# Minibinder replacements at the interface with an HTH dtxR-type domain-containing protein

The target was an HTH dtxR-type domain-containing protein.

Target sequence: MIKLTPSQEDYLETIYLEAEKNGCAKVTDIAKLLDVKKASVTGALSSLCEKGLINYAPYAPITLTAEGEKEAKKILQRHEVMSVFLKNILHLSEDESTLNACRMEHIMTEEMFSRIKSFSAFIQDYCSKNQDFSRQIENLYK

Starting minibinder: DQARELRRVAKRLRIYLILYAKDRANGDAADDDDVSARIRAYARILAQLSGDEGFAEVLASEDLSDDEVAERVSKVLDKFFKRLLER

Predicted complex (target, then binder):
């Protein structure tokens, strides 16, 4: 199991973004996008490389490995799971759900993510089959 | 603070739009209503946090399809990131 700090997740996502847009990532661009010093970027890239998540070598483009892409997509999925929970289970507005999902995704543990995902799926399915329960939930939030 | 939140939201929207475009190209156009609402929510949040009129202008436009909204938001976001990189 690969464990990343919130900072490492931000770097990996940023590298994913730049690679999708430009084919690779550059240290200077990452530094500007994350508002950090270039020395901090090079340290984070070395750590991600040691974990097998990026290709990082002198005079070569910075790209994701297959495992790095898999991890980046997992991190992106956290936002979606949180947004669905906030919108569909807690009935928050689209704006409130989106903003809070962005705020919370950095602190969510894998167990928290997994439980929220499972609980959301269960409740959505149950509500689709039980109008009385669905109405009770709507009334709870009024 | 708000500057970090702005960058985080903008980064998320760019990633989401890229993934959305890949899914549309592959014919996976599931949940169009959810995608449109999400893109509009991101644009509203960025308009509020950044004051960038480009996002607000797209939101004020009438009769745009979901794909047209996504395309225009993507272009405004590209300009936003380009300004970040000019330093």
């Amino acid at each position: 199991m690969i464990k990343l700090t919130p900072s490492q997740e931000d770097y990996l996502e940023t590298i994913y973004l730049e690679a999708e847009k430009n084919g690779c990532a550059k240290v200077t661009d990452i530094a500007k996008l994350l508002d950090v010093k270039k020395a901090s970027v090079t340290g984070a890239l070395s750590s991600l490389c040691e974990k097998g998540l990026i290709n990082y070598a002198p005079y070569a483009p910075i790209t994701l490995t297959a495992e790095g892409e898999k991890e980046a997509k997992k991190i992106l999925q956290r936002h979606e799971v949180m947004s669905v929970f906030l919108k569909n289970i807690l009935h928050l507005s689209e704006d409130e759900s989106t903003l809070n999902a962005c705020r919370m995704e950095h602190i969510m543990t894998e167990e928290m993510f997994s439980r929220i995902k499972s609980f959301s799926a269960f409740i959505q399915d149950y509500c689709s089959k039980n109008q009385d329960f669905s109405r009770q939930i709507e009334n709870l939030y009024k | 603070d708000q500057a970090r939140e702005l960058r985080r939201v903008a980064k998320r929207l760019r990633i989401y739009l890229i993934l959305y475009a890949k899914d549309r190209a592959n014919g996976d156009a599931a949940d169009d209503d959810d995608v449109s609402a999400r893109i509009r929510a991101y644009a509203r949040i960025l308009a509020q946090l950044s004051g960038d009129e480009g996002f607000a202008e797209v939101l004020a436009s009438e009769d745009l399809s979901d794909d047209e909204v996504a395309e225009r938001v993507s272009k405004v976001l590209d300009k936003f990131f380009k300004r970040l990189l000019e330093r």

All structures and effects on binding were computed rather than measured.

## Binder helices 1 and 2

The first design replaced A with R at position 3, in binder helix 1. Predicted affinity after this replacement stood above that of the starting binder. A3 had made no consistent contact, whereas the longer, positive R3 reached target D35 in a salt bridge, a likely source of the gain. This became the working design.

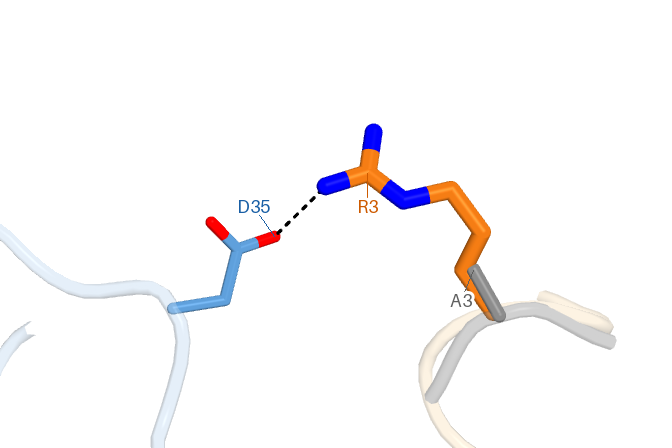
A to R at position 3 beside target D35, with the old side chain gray, the new one orange and target residues blue. Each close-up shows one of several predicted models, with close polar atoms joined by dashes; only those that persist from model to model count as bonds in the text.

Two helix 1 replacements came next, R to Y at position 3 and R to L at position 12. For the binder carrying both, modelled association was strongly disfavored relative to the working design. Y3 lost the bridge to target D35. R12 had paired with target E13 and E105, but the nonpolar L12 retained contact only with target C102. Either loss of charge pairing could have contributed.

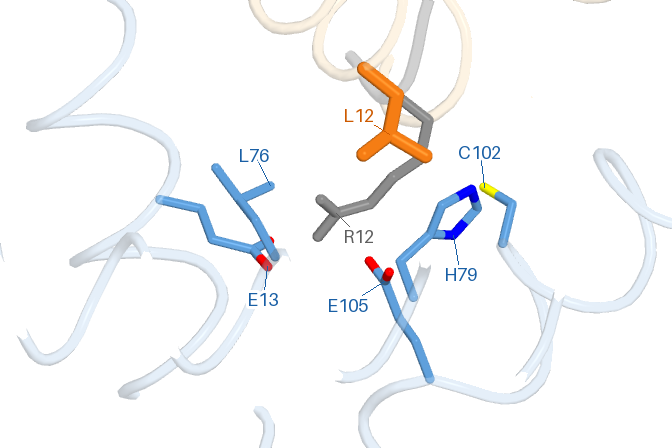
R to L at position 12, with target E13, H79, C102 and E105.

For the variant with R to E at position 38, in helix 2, predicted affinity declined sharply. R38 had formed salt bridges with target E80 and E94. The variant could not be placed reliably on the target, but an acid facing these carboxylates would plausibly turn attraction into repulsion.

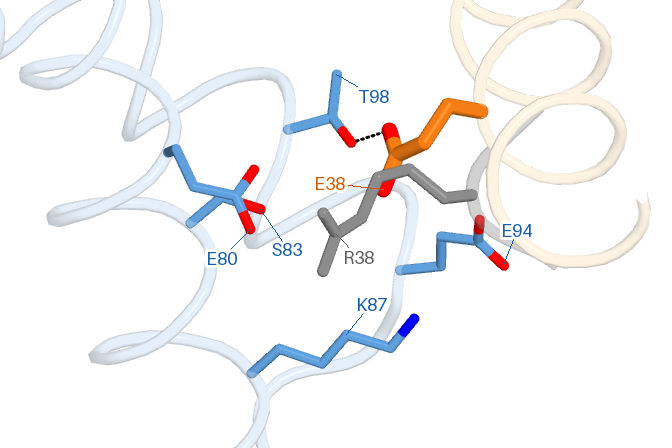
R to E at position 38, with target E80, K87 and E94.

The design with I to M at position 45, also in helix 2, was predicted to bind far worse. I45 had rested against target T98 and L99. No dependable arrangement emerged for the variant, so a preference for rigid, branched isoleucine over flexible methionine remained an inference.

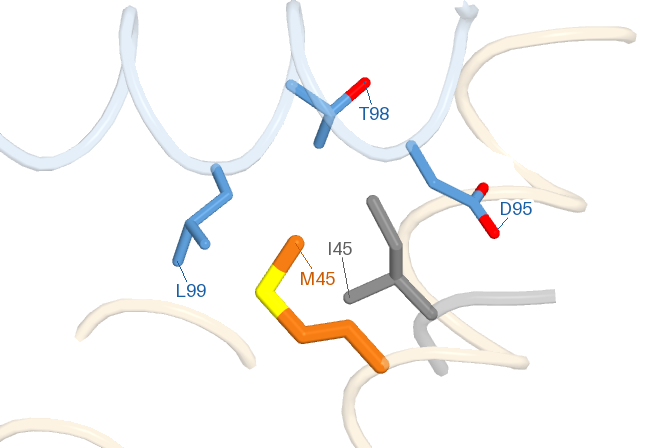
I to M at position 45, with target D95, T98 and L99.

Computed affinity after R to L at position 8, in helix 1, and R to E at position 87, at the C terminus, stood about level with that of the working design. L8 lay against target C102 as R8 had. R87 had made a backbone hydrogen bond with target K32, which E87 only grazed. Neither arginine appeared essential, and the replacements were not kept.

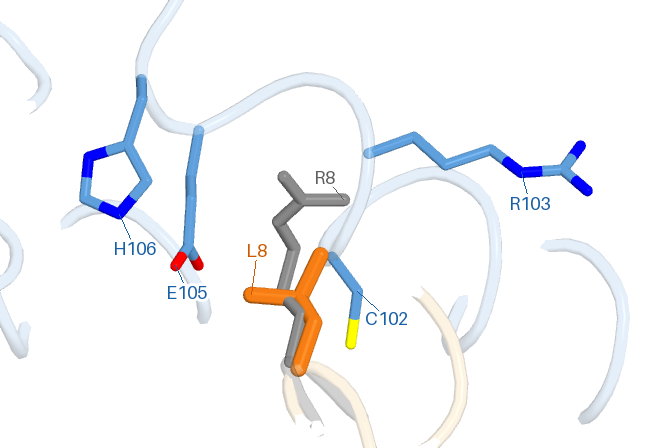
R to L at position 8, with target C102, R103, E105 and H106.

For the binder carrying E to V at position 5, in helix 1, predicted association was heavily disfavored. E5 had formed a salt bridge with target R103, which valine cannot supply. That loss offered a plausible cause, although the variant's placement was too uncertain to examine.

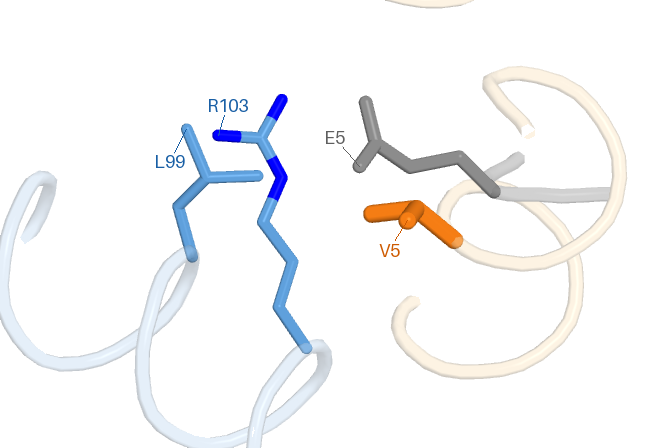
E to V at position 5, with target L99 and R103.

## The middle of helix 1 and surrounding contacts

One design combined K to R at position 11 and I to F at position 15, both in helix 1, with L to A at position 85, in helix 4. Its predicted affinity declined. R11 kept the salt bridge to target D10 but not to E13, and F15 met target L17 and L76 as I15 had. The small A85 still touched target K32 but gave up D29, L33 and a backbone hydrogen bond. This design alone could not separate the effects.

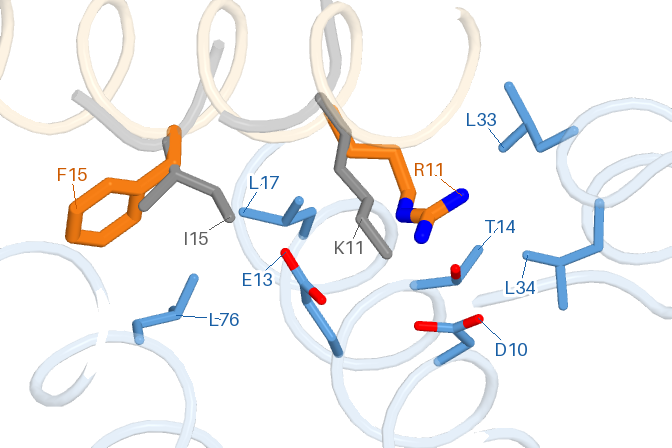
K to R at position 11 and I to F at position 15, with target D10, E13, L17 and L76.

The variant pairing K to R at position 11 with R to Q at position 12 was expected to bind better than the working design. R11 preserved the lysine's bridges to target D10 and E13. Q12 exchanged the salt bridges to target E13 and E105 for hydrogen bonds and stayed against target H79 and C102, suggesting that a neutral polar group could serve there. Both replacements were carried forward, with neither credited alone.

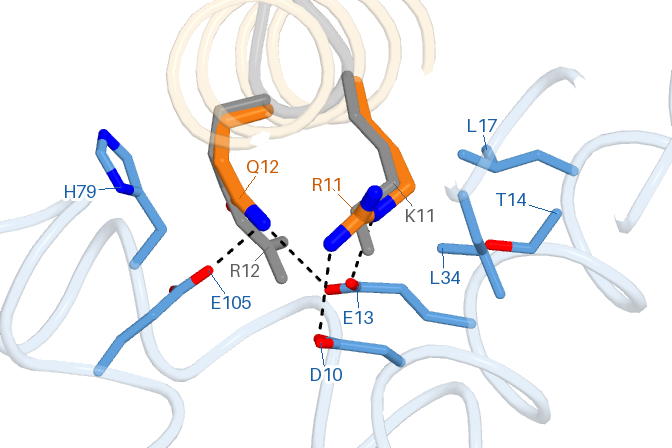
R to Q at position 12 and K to R at position 11, with target D10, E13, H79 and E105.

Modelled affinity after Y to S at position 42, in helix 2, fell below that of the new working design. Y42 had lain against target H79 and T98 and hydrogen bonded to the histidine, whereas S42 scarcely reached T98. Serine kept a hydroxyl but apparently lacked the bulk to span the gap.

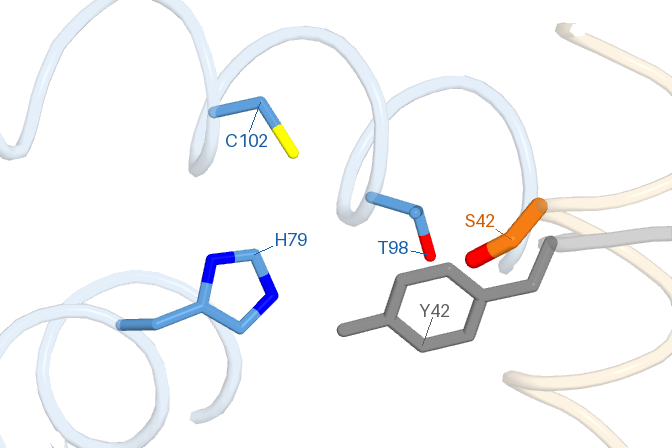
Y to S at position 42, with target H79, T98 and C102.

For the binder carrying R to K at position 4, in helix 1, computed association was on par with the working design. R4 had only brushed target D35, and K4 made similarly faint contact with target L34, D35 and V36. Exchanging positive residues at such a peripheral site seemed to matter little, and R4 was retained.

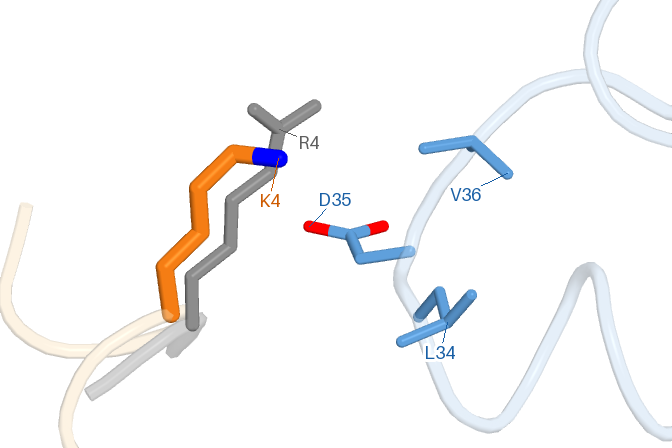
R to K at position 4, with target L34, D35 and V36.

With I to F at position 15 as the only replacement, predicted affinity improved. I15 had contacted target E13, L17 and L76. F15 kept the leucines and extended to target Y16 and Q77, so the larger ring probably covered this partly hydrophobic patch more fully. It joined the working design. With R11 and F15 both accepted, L to A at position 85 became the likelier cause of the earlier triple replacement's decline, although position 12 also differed.

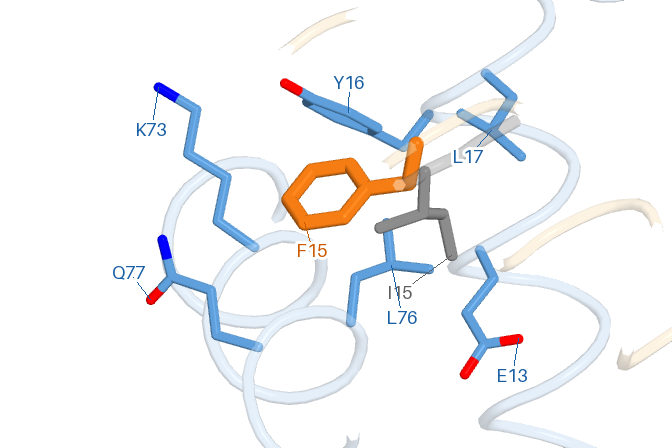
I to F at position 15, with target Y16, L17, L76 and Q77.

## The target surfaces around L33 and L17

The design with R to N at position 7, in helix 1, was predicted to bind far worse. R7 had stretched along target L33, L34 and D35 and hydrogen bonded to the target backbone at K32 and L33. The shorter N7 kept only the bond to L33, and binder Q12 lost its bond to target E105. These losses may have accounted for the drop in this particular background.

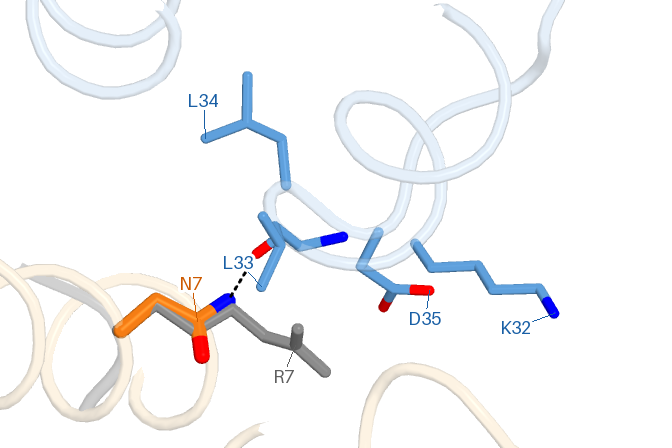
R to N at position 7, with target K32, L33, L34 and D35.

The next design combined R to K at position 7 with A to L at position 37 and R to D at position 38, both in helix 2. Its computed affinity stood far below that of the working design, and no reliable complex was obtained. A37 had been in marginal contact with target E94. An acid again replaced the arginine that paired with target E80 and E94, making D38 a reasonable suspect, though K7 and L37 could have contributed.

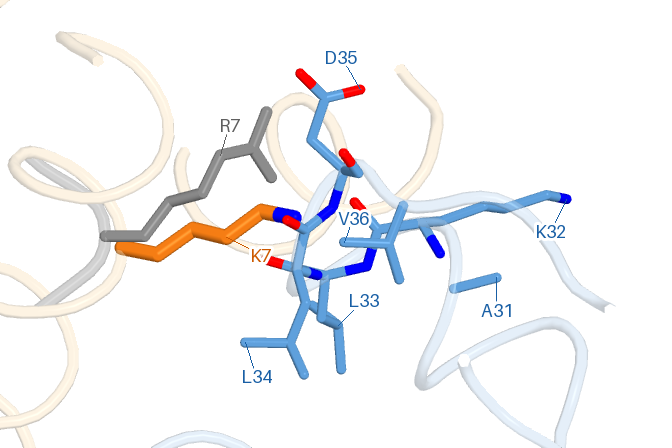
R to K at position 7, with the variant overlaid on the earlier design's pose beside target K32, L33, L34 and D35.

For the binder carrying I to L at position 18, in helix 1, and V to A at position 76, in helix 4, predicted association roughly matched the working design. L18 settled against target E20, which I18 had only skimmed, and binder position 76 made no lasting contact in either form. The closer fit brought no evident benefit, and neither replacement was kept.

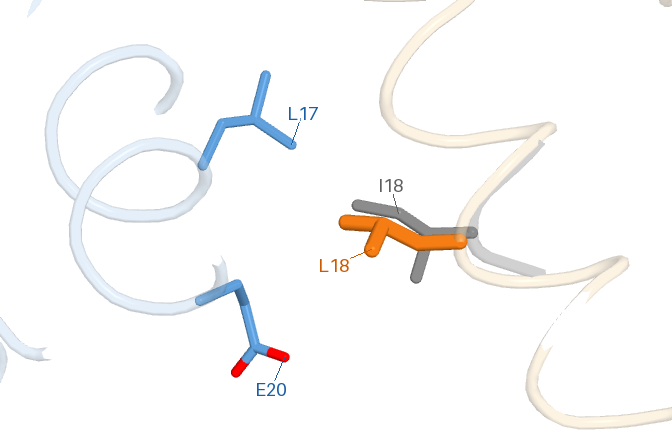
I to L at position 18, with target L17 and E20.

For the variant with K to D at position 82, in helix 4, modelled affinity declined. K82 had no stable target partner, and D82 made only glancing contact with target K21. Binder R14 lost its contact with K21 and its hydrogen bond to the backbone of target L17. The effect may have been indirect, since the contacts at position 82 did not explain it.

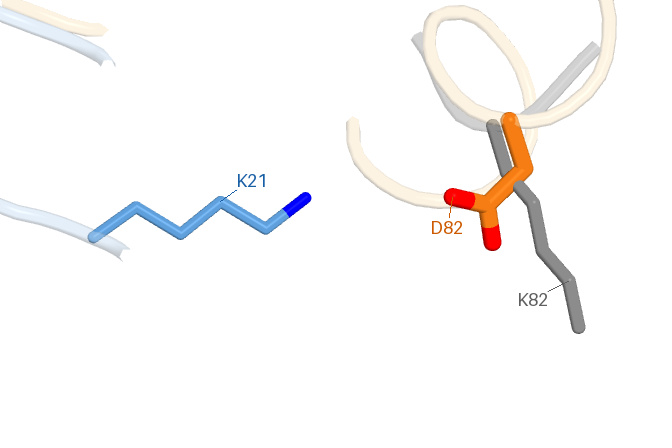
K to D at position 82, with target K21.

The design with E to R at position 5 and R to M at position 7 was expected to bind worse. The charge reversal removed the salt bridge to target R103, and R5 found no other partner. M7, whose side chain cannot donate hydrogen bonds, lost the hold on the target backbone and only grazed target L33. Either change could have been responsible.

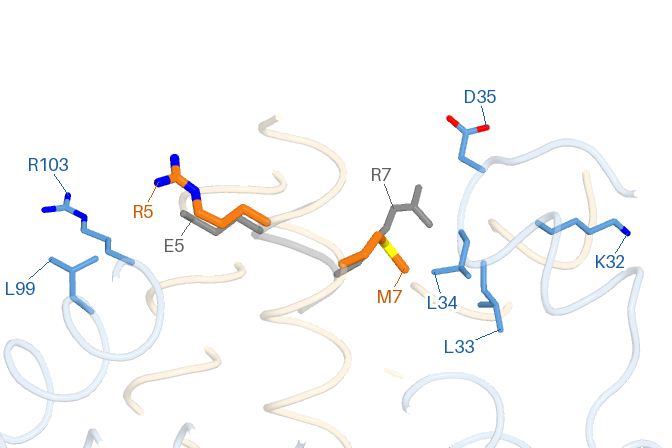
R to M at position 7 and E to R at position 5, with target K32, L33, D35 and R103.

Predicted affinity after R to L at position 11 and F to V at position 15 stood below that of the working design. L11 still met target L17 but could not pair with target D10 and E13. V15 retained target L17 and L76 while losing Y16 and Q77. Hydrophobic contact alone apparently did not compensate for the lost charge and reach.

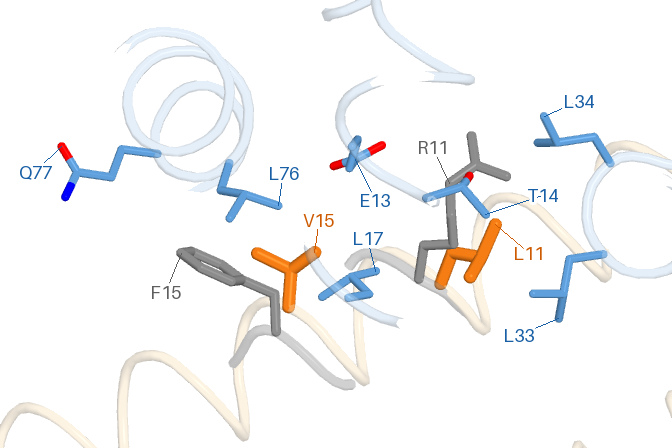
R to L at position 11 and F to V at position 15, with target E13, L17, L76 and Q77.

Another design combined R to N at position 7, Y to F at position 42 and, in helix 4, D to N at position 66. Its modelled association was favored over the working design, and all three replacements were kept. N7 again held only the hydrogen bond to the backbone of target L33. F42 lost the hydrogen bond to target H79 but stayed against H79 and T98, while binder position 66 had no regular contact before or after. Because N7 alone had been strongly unfavorable, F42, N66 or both presumably offset it, but the contacts did not show how.

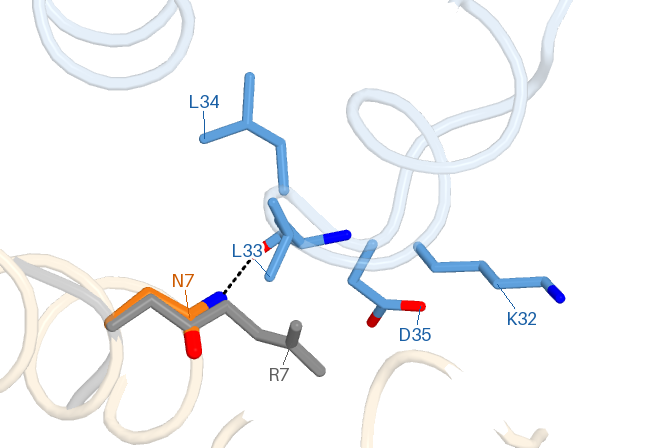
R to N at position 7, beside target residues K32 through D35.

## The whole interface

The best design overall was this last one, predicted to bind far better than the start. It carried R3, N7, R11, Q12, F15, F42 and N66, and its interface was modelled with confidence.

Final sequence: DQRRELNRVARQLRFYLILYAKDRANGDAADDDDVSARIRAFARILAQLSGDEGFAEVLASEDLSNDEVAERVSKVLDKFFKRLLER

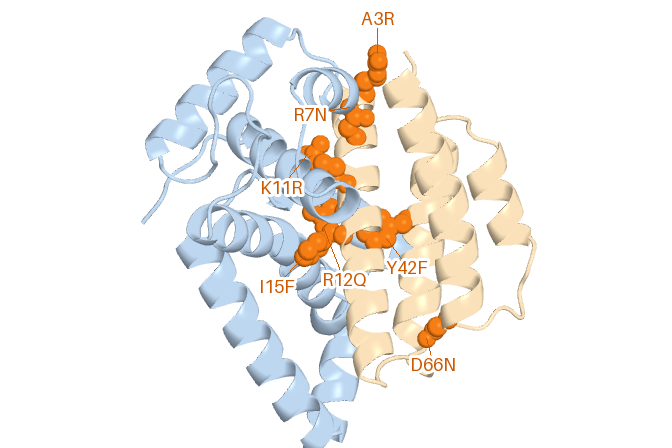
The final complex, with the target pale blue, the binder pale orange and side chains that differ from the start as orange spheres.

On binder helix 1, the predictions favored polar and charged residues that complemented a largely acidic target surface. These were arginine at position 3 near target D35, a positive residue at position 11 for target D10 and E13, and a hydrogen bond donor at position 12 for target E105. They also favored glutamate at position 5, opposite target R103, and phenylalanine at position 15 across target Y16, L17, L76 and Q77.

On helix 2, they favored arginine at position 38 for target E80 and E94, an aromatic ring at position 42 against target H79 and T98, and isoleucine at position 45 against target T98 and L99. On helix 4, lysine was preferred to aspartate at position 82 and, less certainly, leucine to alanine at position 85.

The predictions argued against reversing charges in salt bridges, replacing those charges with nonpolar groups, and shrinking the aromatic residues. Binder positions 4, 8, 18, 76 and 87 tolerated the replacements tried. Position 7 depended on context: designs lacking its arginine had lower predicted affinity, except when asparagine came together with F42 and N66.